A tryptophan, with its broad aromatic ring, stands out at this site on LptC, a protein that helps Gram-negative bacteria export lipopolysaccharide. Nearby lie a short loop and an exposed strand that mixes nonpolar and acidic side chains. The binder is a 63-residue miniprotein. None of its versions here was made or assayed, so all structures and effects on binding are predictions.

Target sequence: MIMRNLATLVLLAAAVLTSWLAWQLRPRPAPDVPGPPRSDYSLDNYELVVLDEQGTESFTVRGPILSRDPNTSEWFLNDPRFSFPGTADEPWLAQAQSGWVSAHADEVRLQRDVRVLGPLQPDGDRARLNTAAIAVFPKQNLARSTDTVTITRGASILRGRGMETNFQTHQFTLFSEVRARYELH

Starting binder sequence: DDYIFVIARTRLSDGSYVLMLLLFDGVVLRRYEARSEEESEEVMRQLREEQRELYRELKEEEQ

Modelled complex:
């Protein structure tokens, strides 16, 4: 099962890369108008720091491949790794198999095998969250999911369907089907 | 108007870097090259300063 799932993911990634390479290599007419290039950007091995109006980091994303749609100004990301600012310079880290960023960076969607690490705590541990998909709203410091979410920290496991969290206040809510297992000491 | 700035860094196959300051809609405002990771970090710092200056200039032109 794990080997088949990995092989499937590799094949999907290869198909996306192959399609992207073929798109890059296809013949294109040259632009008629000279001037500074207004490039529709597509980046490999990238790091993007997205800034708010005050020049403060809204989020950072890294990954192997990013494409921007020139008509919609949306970003499409393969295997993205996001960093969202938290308190005390300890970020929330998120990764997934695919990502999407809306036209004004108002919403980030992570899909397929979403893994989130909360900020490193003084005891050296982090909360870990797994889910199928999550929507992040960086300007509101919010993240939401409508899927099953599993959160672990140490020996404690918390599960539910649907969640909302604020990654500045660290408030966290599970909406339904909540089940918890705690280790008493 | 809302200006969303992005600082982009990408590593080329020859080990050099391209760094850009751009608006989220794709308009490239600055482009630099760096030959090493150390030089790329200095350009990153320079681009953050240039972003602050450029934001002020764009805001003043709107008035």
């Amino acid at each position: 099962m794990i080997m088949r799932n990995l092989a499937t993911l590799v094949l999907l990634a290869a198909a996306v890369l192959t399609s992207w390479l073929a798109w890059q290599l296809r013949p294109r007419p040259a632009p008629d108008v000279p001037g500074p290039p207004r490039s529709d950007y597509s980046l490999d091995n990238y790091e993007l720091v997205v800034l708010d109006e005050q020049g403060t980091e809204s989020f950072t994303v890294r990954g192997p491949i990013l494409s921007r749609d020139p008509n919609t100004s949306e970003w499409f990301l393969n295997d993205p790794r996001f960093s969202f600012p938290g308190t005390a310079d300890e970020p929330w880290l998120a990764q997934a198999q695919s990502g999407w960023v809306s036209a004004h960076a108002d919403e980030v969607r992570l899909q397929r095998d979403v893994r989130v690490l909360g900020p490193l705590q003084p005891d050296g541990d982090r909360a870990r969250l797994n889910t199928a998909a999550i929507a992040v709203f960086p300007k509101q410091n919010l993240a939401r999911s409508t899927d099953t979410v599993t959160i672990t920290r140490g020996a404690s496991i918390l599960r539910g369907r649907g969640m909302e969290t604020n990654f500045q206040t660290h408030q966290f809510t599970l909406f339904s089907e909540v089940r918890a297992r705690y280790e008493l000491h | 108007d809302d200006y969303i700035f992005v600082i982009a860094r990408t590593r080329l196959s020859d080990g050099s870097y391209v760094l850009m300051l751009l608006l989220f809609d794709g308009v490239v405002l600055r482009r630099y090259e760096a030959r090493s990771e150390e030089e790329s970090e200095e350009v990153m710092r320079q681009l953050r300063e240039e972003q602050r200056e450029l934001y002020r200039e764009l805001k003043e032109e709107e008035q």

The binder's first strand pairs with the exposed target strand, with F5, I7 and R9 making backbone hydrogen bonds to the target's L51, V49 and E47. Binder residues V6 and F24 touch the tryptophan, W75, and a binder helix rests against the target's L51 and E53. Each candidate is built from, and compared with, the working design, meaning the best so far.

The first candidate is R9F. The binder's R9 adds a salt bridge to its backbone bond with the target's E47. Predicted binding is much weaker, and no reliable bound structure emerges. The swap both removes a charge and puts a bulky ring beside an acidic residue, and this result alone cannot separate the two effects.

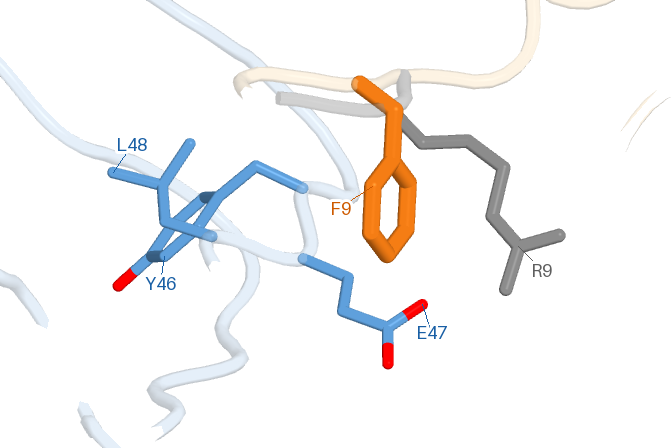
R9F is overlaid on the earlier pose near target Y46, E47 and L48, with the old side chain gray, the new one orange and target residues blue. In every panel, a dashed line is a polar contact in that particular model; the text follows the consensus of the predictions, so the two can differ.

F5V changes a residue on the same binder strand that bonds to the backbone of the target's L51 and packs against it. The modelled interaction gets weaker, and the binder's placement becomes uncertain. Valine suits strands well, so the likely trouble is that it is too short to cover the leucine as the ring does.

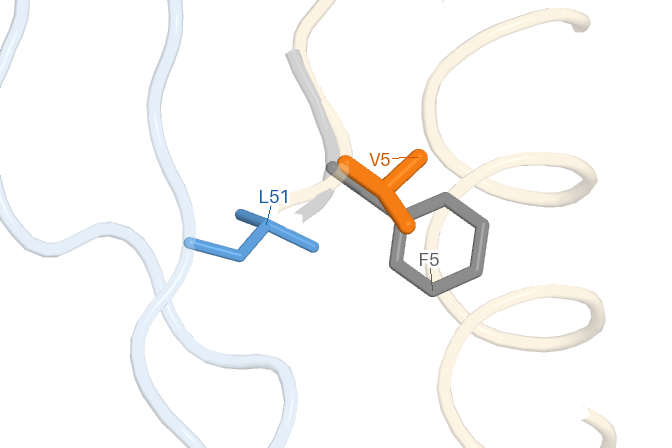
F5V is shown beside target L51.

R9N returns to the arginine that pairs with the target's E47. Predicted binding is about the same. Asparagine keeps the backbone bond and gives up the salt bridge, which therefore looks dispensable. Phenylalanine probably failed because of its bulk or nonpolar character. The working design keeps R9.

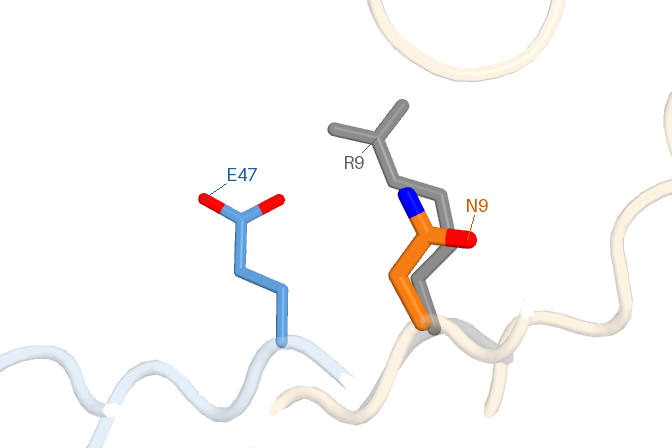
R9N is shown with target E47.

One candidate combines D2Q and R31H. In the binder, D2 sits in a loop close to the like charge of the target's E53, while R31, on the third strand, has no lasting target contact. The modelled interface is neither better nor worse. Q2 only grazes the target's E53 and K139, and H31 remains out of contact. Removing the apparent repulsion brings no visible benefit in this pairing.

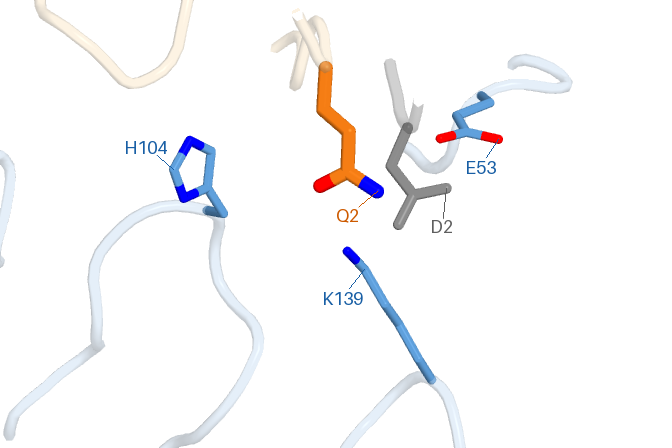
D2Q is shown with target E53, H104 and K139.

M20K alters a residue on the binder's second strand that just brushes the target's L43. The swap is predicted to leave binding essentially unchanged. The lysine makes no stable contact, while elsewhere the binder's M44 settles against target V49 and its V6 leaves target W75. Position 20 seems peripheral enough to accept a charge.

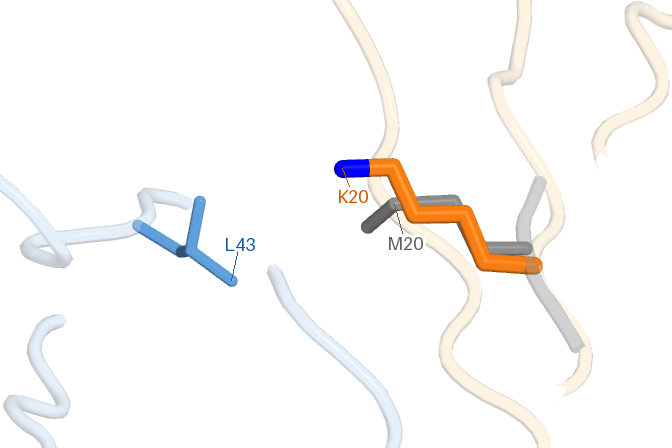
M20K is shown near target L43.

I7Q falls in the middle of the pairing strand, where the binder's isoleucine bonds to the backbone of target V49 and packs against target L51. The modelled interface deteriorates, leaving no dependable pose to inspect. A polar amide is probably a poor neighbor for these nonpolar residues, and glutamine also lacks the beta branching that favors a strand.

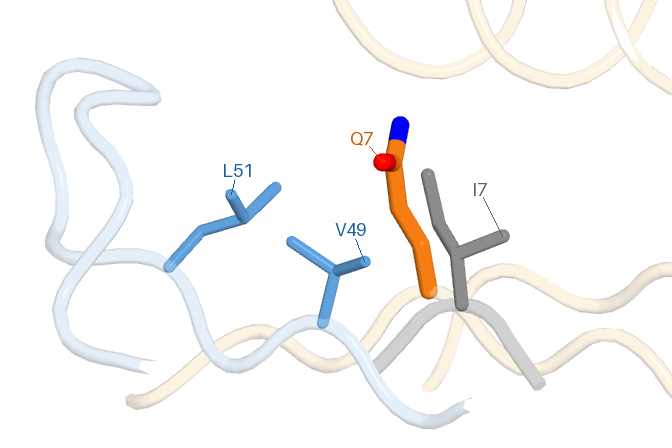
I7Q is shown with target V49 and L51.

With R9Y, another side chain replaces the arginine facing the target's E47. This is predicted to impair binding severely, and the complex cannot be modelled with confidence. Tyrosine's hydroxyl does not rescue the ring. Since the small, neutral asparagine is tolerated, aromatic bulk is the most plausible problem at this position.

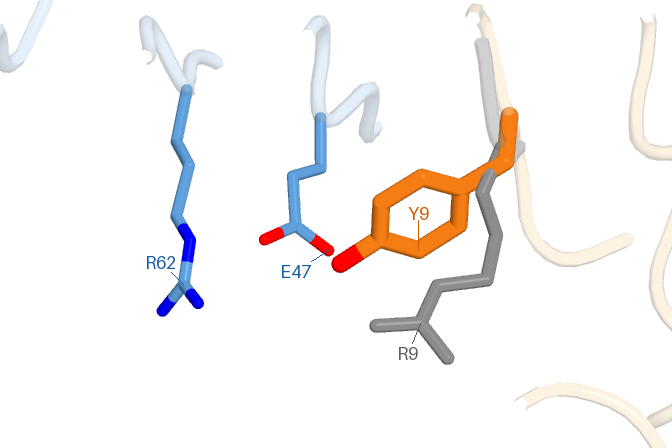
R9Y is overlaid on the earlier pose near target E47 and R62.

I7V and M20F come together, changing the binder's isoleucine against target V49 and L51 and its methionine at the edge of target L43. Predicted binding holds about level. V7 retains the backbone bond to V49 but no longer packs on L51, and F20 makes only the same glancing contact as methionine. Set beside I7Q, this suggests that a nonpolar, strand-favoring residue matters more at position 7 than its exact reach.

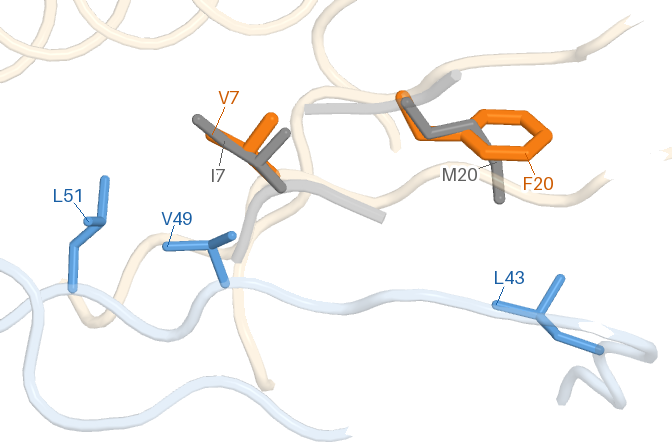
I7V and M20F are shown with target L43, V49 and L51.

L22M changes a leucine on the binder's second strand that lies against the target's Y41. The modelled interaction gets much stronger. Methionine packs on the same tyrosine, and the binder's helix residue Q51 gains a hydrogen bond to the backbone of target E53. A flexible, unbranched side chain with a polarizable sulfur may fit the ring better and let the binder settle, although the contacts alone hardly explain so large a gain. L22M enters the working design.

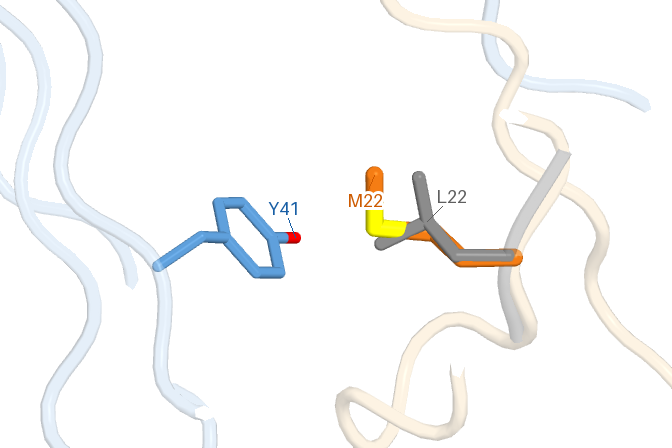
L22M is shown against target Y41.

In the binder's helix, M44K replaces a methionine that lightly touches the target's V49. Predicted binding is stronger. The lysine forms a salt bridge with target E47, so the likely benefit is the exchange of a marginal nonpolar contact for a complementary charge. The working design now carries L22M and M44K.

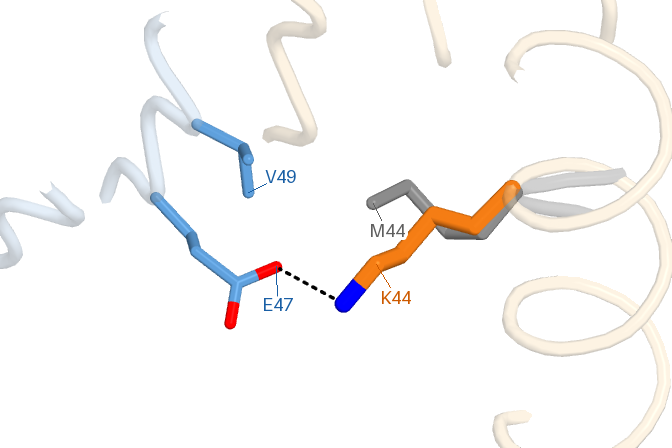
M44K is shown with target E47 and V49, with the old binder overlaid on the new pose.

V6A shortens a residue on the binder's pairing strand that packs against the target's L48. The swap is predicted to impair binding. Alanine still reaches L48, but the binder's Y3, F5 and Q51 all lose their contacts with target E53, while its F5 and F24 pick up target L51 and V50. The smaller side chain probably fills the space less well and lets its neighbors shift.

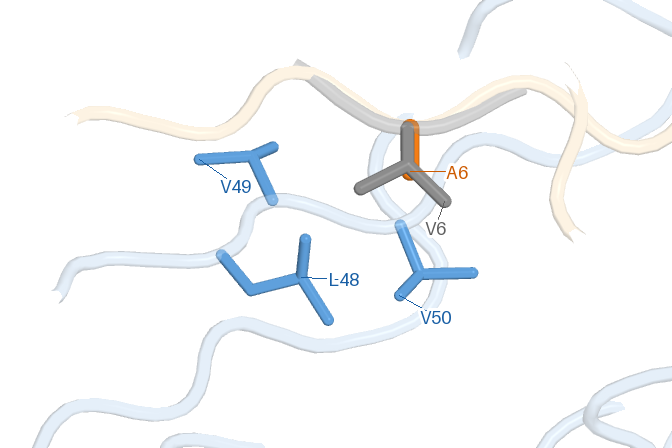
V6A is shown with target L48, V49 and V50.

R52H involves a binder helix residue that scarcely touches the target's Q54. The modelled interface deteriorates sharply. Histidine skims target Q54 and G55, and the same contacts with target E53 disappear. Arginine's positive charge might help near this acidic loop, or support the binder's own fold, but its faint contact does not account for the size of the loss.

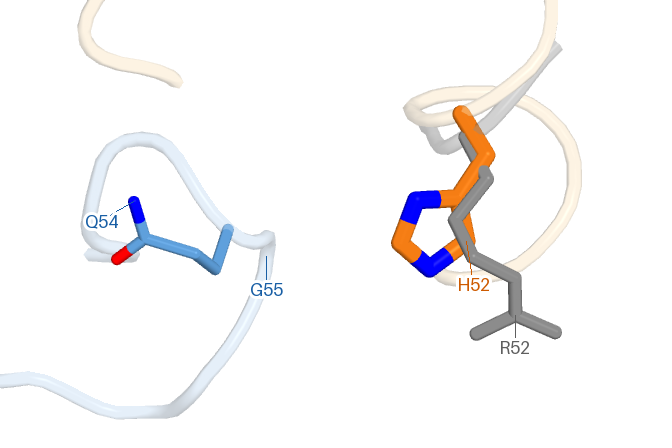
R52H is shown near target Q54 and G55.

I4N changes the binder loop residue that packs against the target's H104. Predicted binding is weaker. Asparagine makes only slight contact with target H104 and L51. Target E53 again loses its partners, though the binder's Y55 now bonds to its backbone. The histidine ring appears to prefer a nonpolar side chain resting against it.

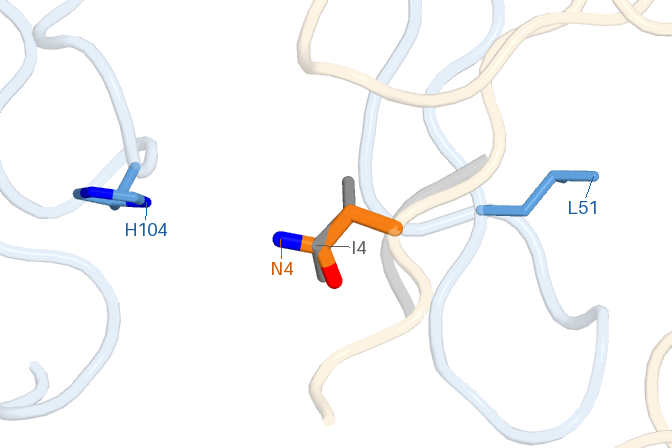
I4N is shown with target L51 and H104, with the old binder overlaid on the new pose.

D25E lengthens a binder loop residue whose backbone bonds to the target's R68. The modelled interaction stays much as it was. Glutamate preserves that bond, as might be expected of a main-chain contact, and keeps the negative charge. Small shifts elsewhere, including the binder's F24 touching target S102, bring no net advantage.

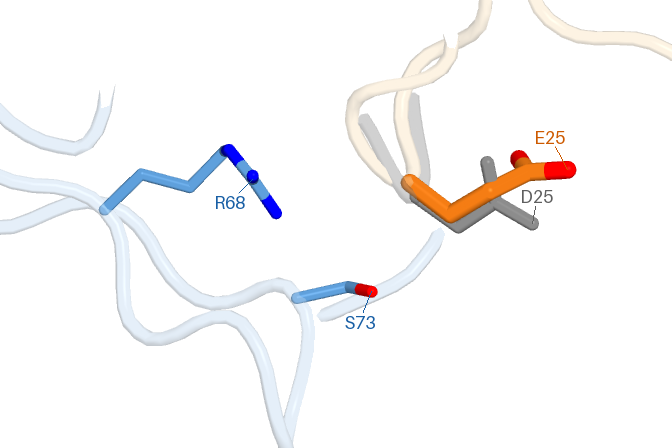
D25E is shown with target R68 and S73.

D2N neutralizes the binder's aspartate, which in the working design packs against the target's E53 despite their like charges. The modelled interaction gets weaker. Asparagine still touches E53, while the binder's F5 moves from that residue to target L51. The contacts offer no clear explanation, but as with the candidate containing D2Q, removing the charge does not help.

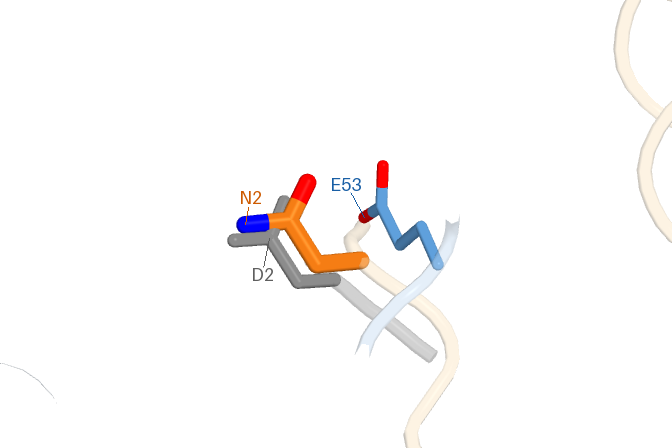
D2N is shown beside target E53.

Next door, Y3N replaces a binder tyrosine whose backbone bonds to the target's E53. Predicted binding barely moves. N3 has no persistent contact, the binder's F5 and Q51 also let go of E53, and its Y55 bonds to that residue's backbone instead. These contacts seem replaceable, so their loss is unlikely to be the whole explanation for V6A, R52H or I4N.

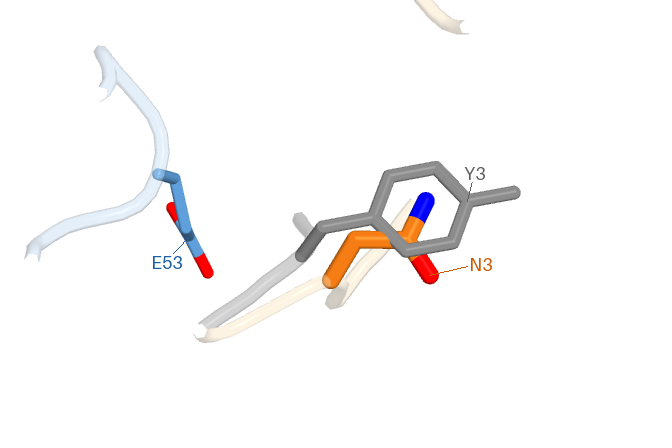
Y3N is shown near target E53.

Another candidate pairs M20D with F24M. The binder's M20 now has no steady partner, whereas its loop residue F24 packs against the target's W75, V101, A103, H104 and A105. Overall, the modelled interface is comparable. D20 stays out of contact, and M24 packs on W75, A103 and A105 while adding a backbone bond to W75. Elsewhere, the binder's T10 loses its bond to target D44, and some contacts with target E53 lapse. The two swaps could be individually neutral or could offset each other, and neither is kept.

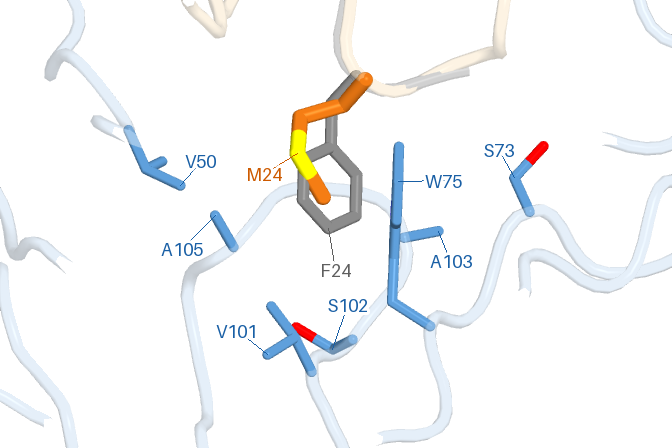
F24M is shown with target V50, S73, W75, V101, S102, A103 and A105.

F24M also appears with V27P, replacing the binder's ring beside target W75 and a valine in the same loop that has no regular target contact. The pair is predicted to improve binding. M24 packs on target V50, W75, A103 and A105, and its backbone bonds to R68 and W75, while the binder's D25 gives up its own bond to R68. The binder's V6, M20 and M22 gain packing on target V50, L43 and W75, respectively. P27 stays out of contact but may stiffen the loop in a shape that seats methionine well. Neither swap is tested alone, so the credit is shared, and both join the working design.

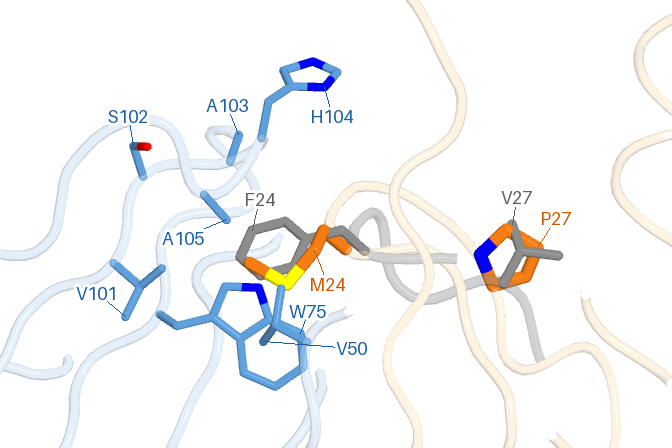
F24M and V27P are shown with target V50, W75, V101, S102, A103, H104 and A105.

This candidate is the best overall. It carries L22M, F24M, V27P and M44K, its interface is modelled with confidence, and its predicted binding is much stronger than that of the starting binder.

Final binder sequence: DDYIFVIARTRLSDGSYVLMLMLMDGPVLRRYEARSEEESEEVKRQLREEQRELYRELKEEEQ

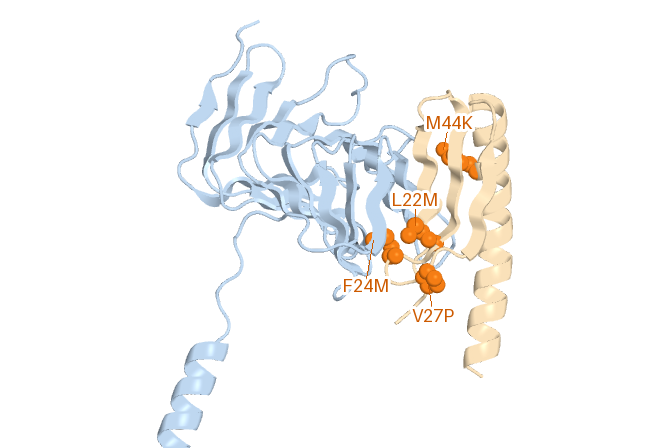
The final complex has the target in pale blue, the binder in pale orange and the changed side chains as orange spheres.

For this target, the predictions favor a binder strand that pairs backbone to backbone with the stretch from N45 to L51 and covers its nonpolar side chains. On the binder, that means a large hydrophobic residue such as F5 against target L51, enough bulk at position 6 for target L48 and V50, and a nonpolar, beta-branched residue at position 7. Isoleucine at position 4 suits target H104. Around the target's Y41 and W75, the models prefer methionine at binder position 22, and methionine at 24 together with proline at 27. Target E47 is well served by a lysine at binder position 44 and accepts arginine or asparagine at position 9.

The predictions argue against aromatic rings at binder position 9, smaller residues at 5 and 6, and polar amides at 4 and 7. They also favor keeping the binder's R52 and D2, although the contacts of neither would suggest it. Positions 3, 20 and 25 appear more forgiving.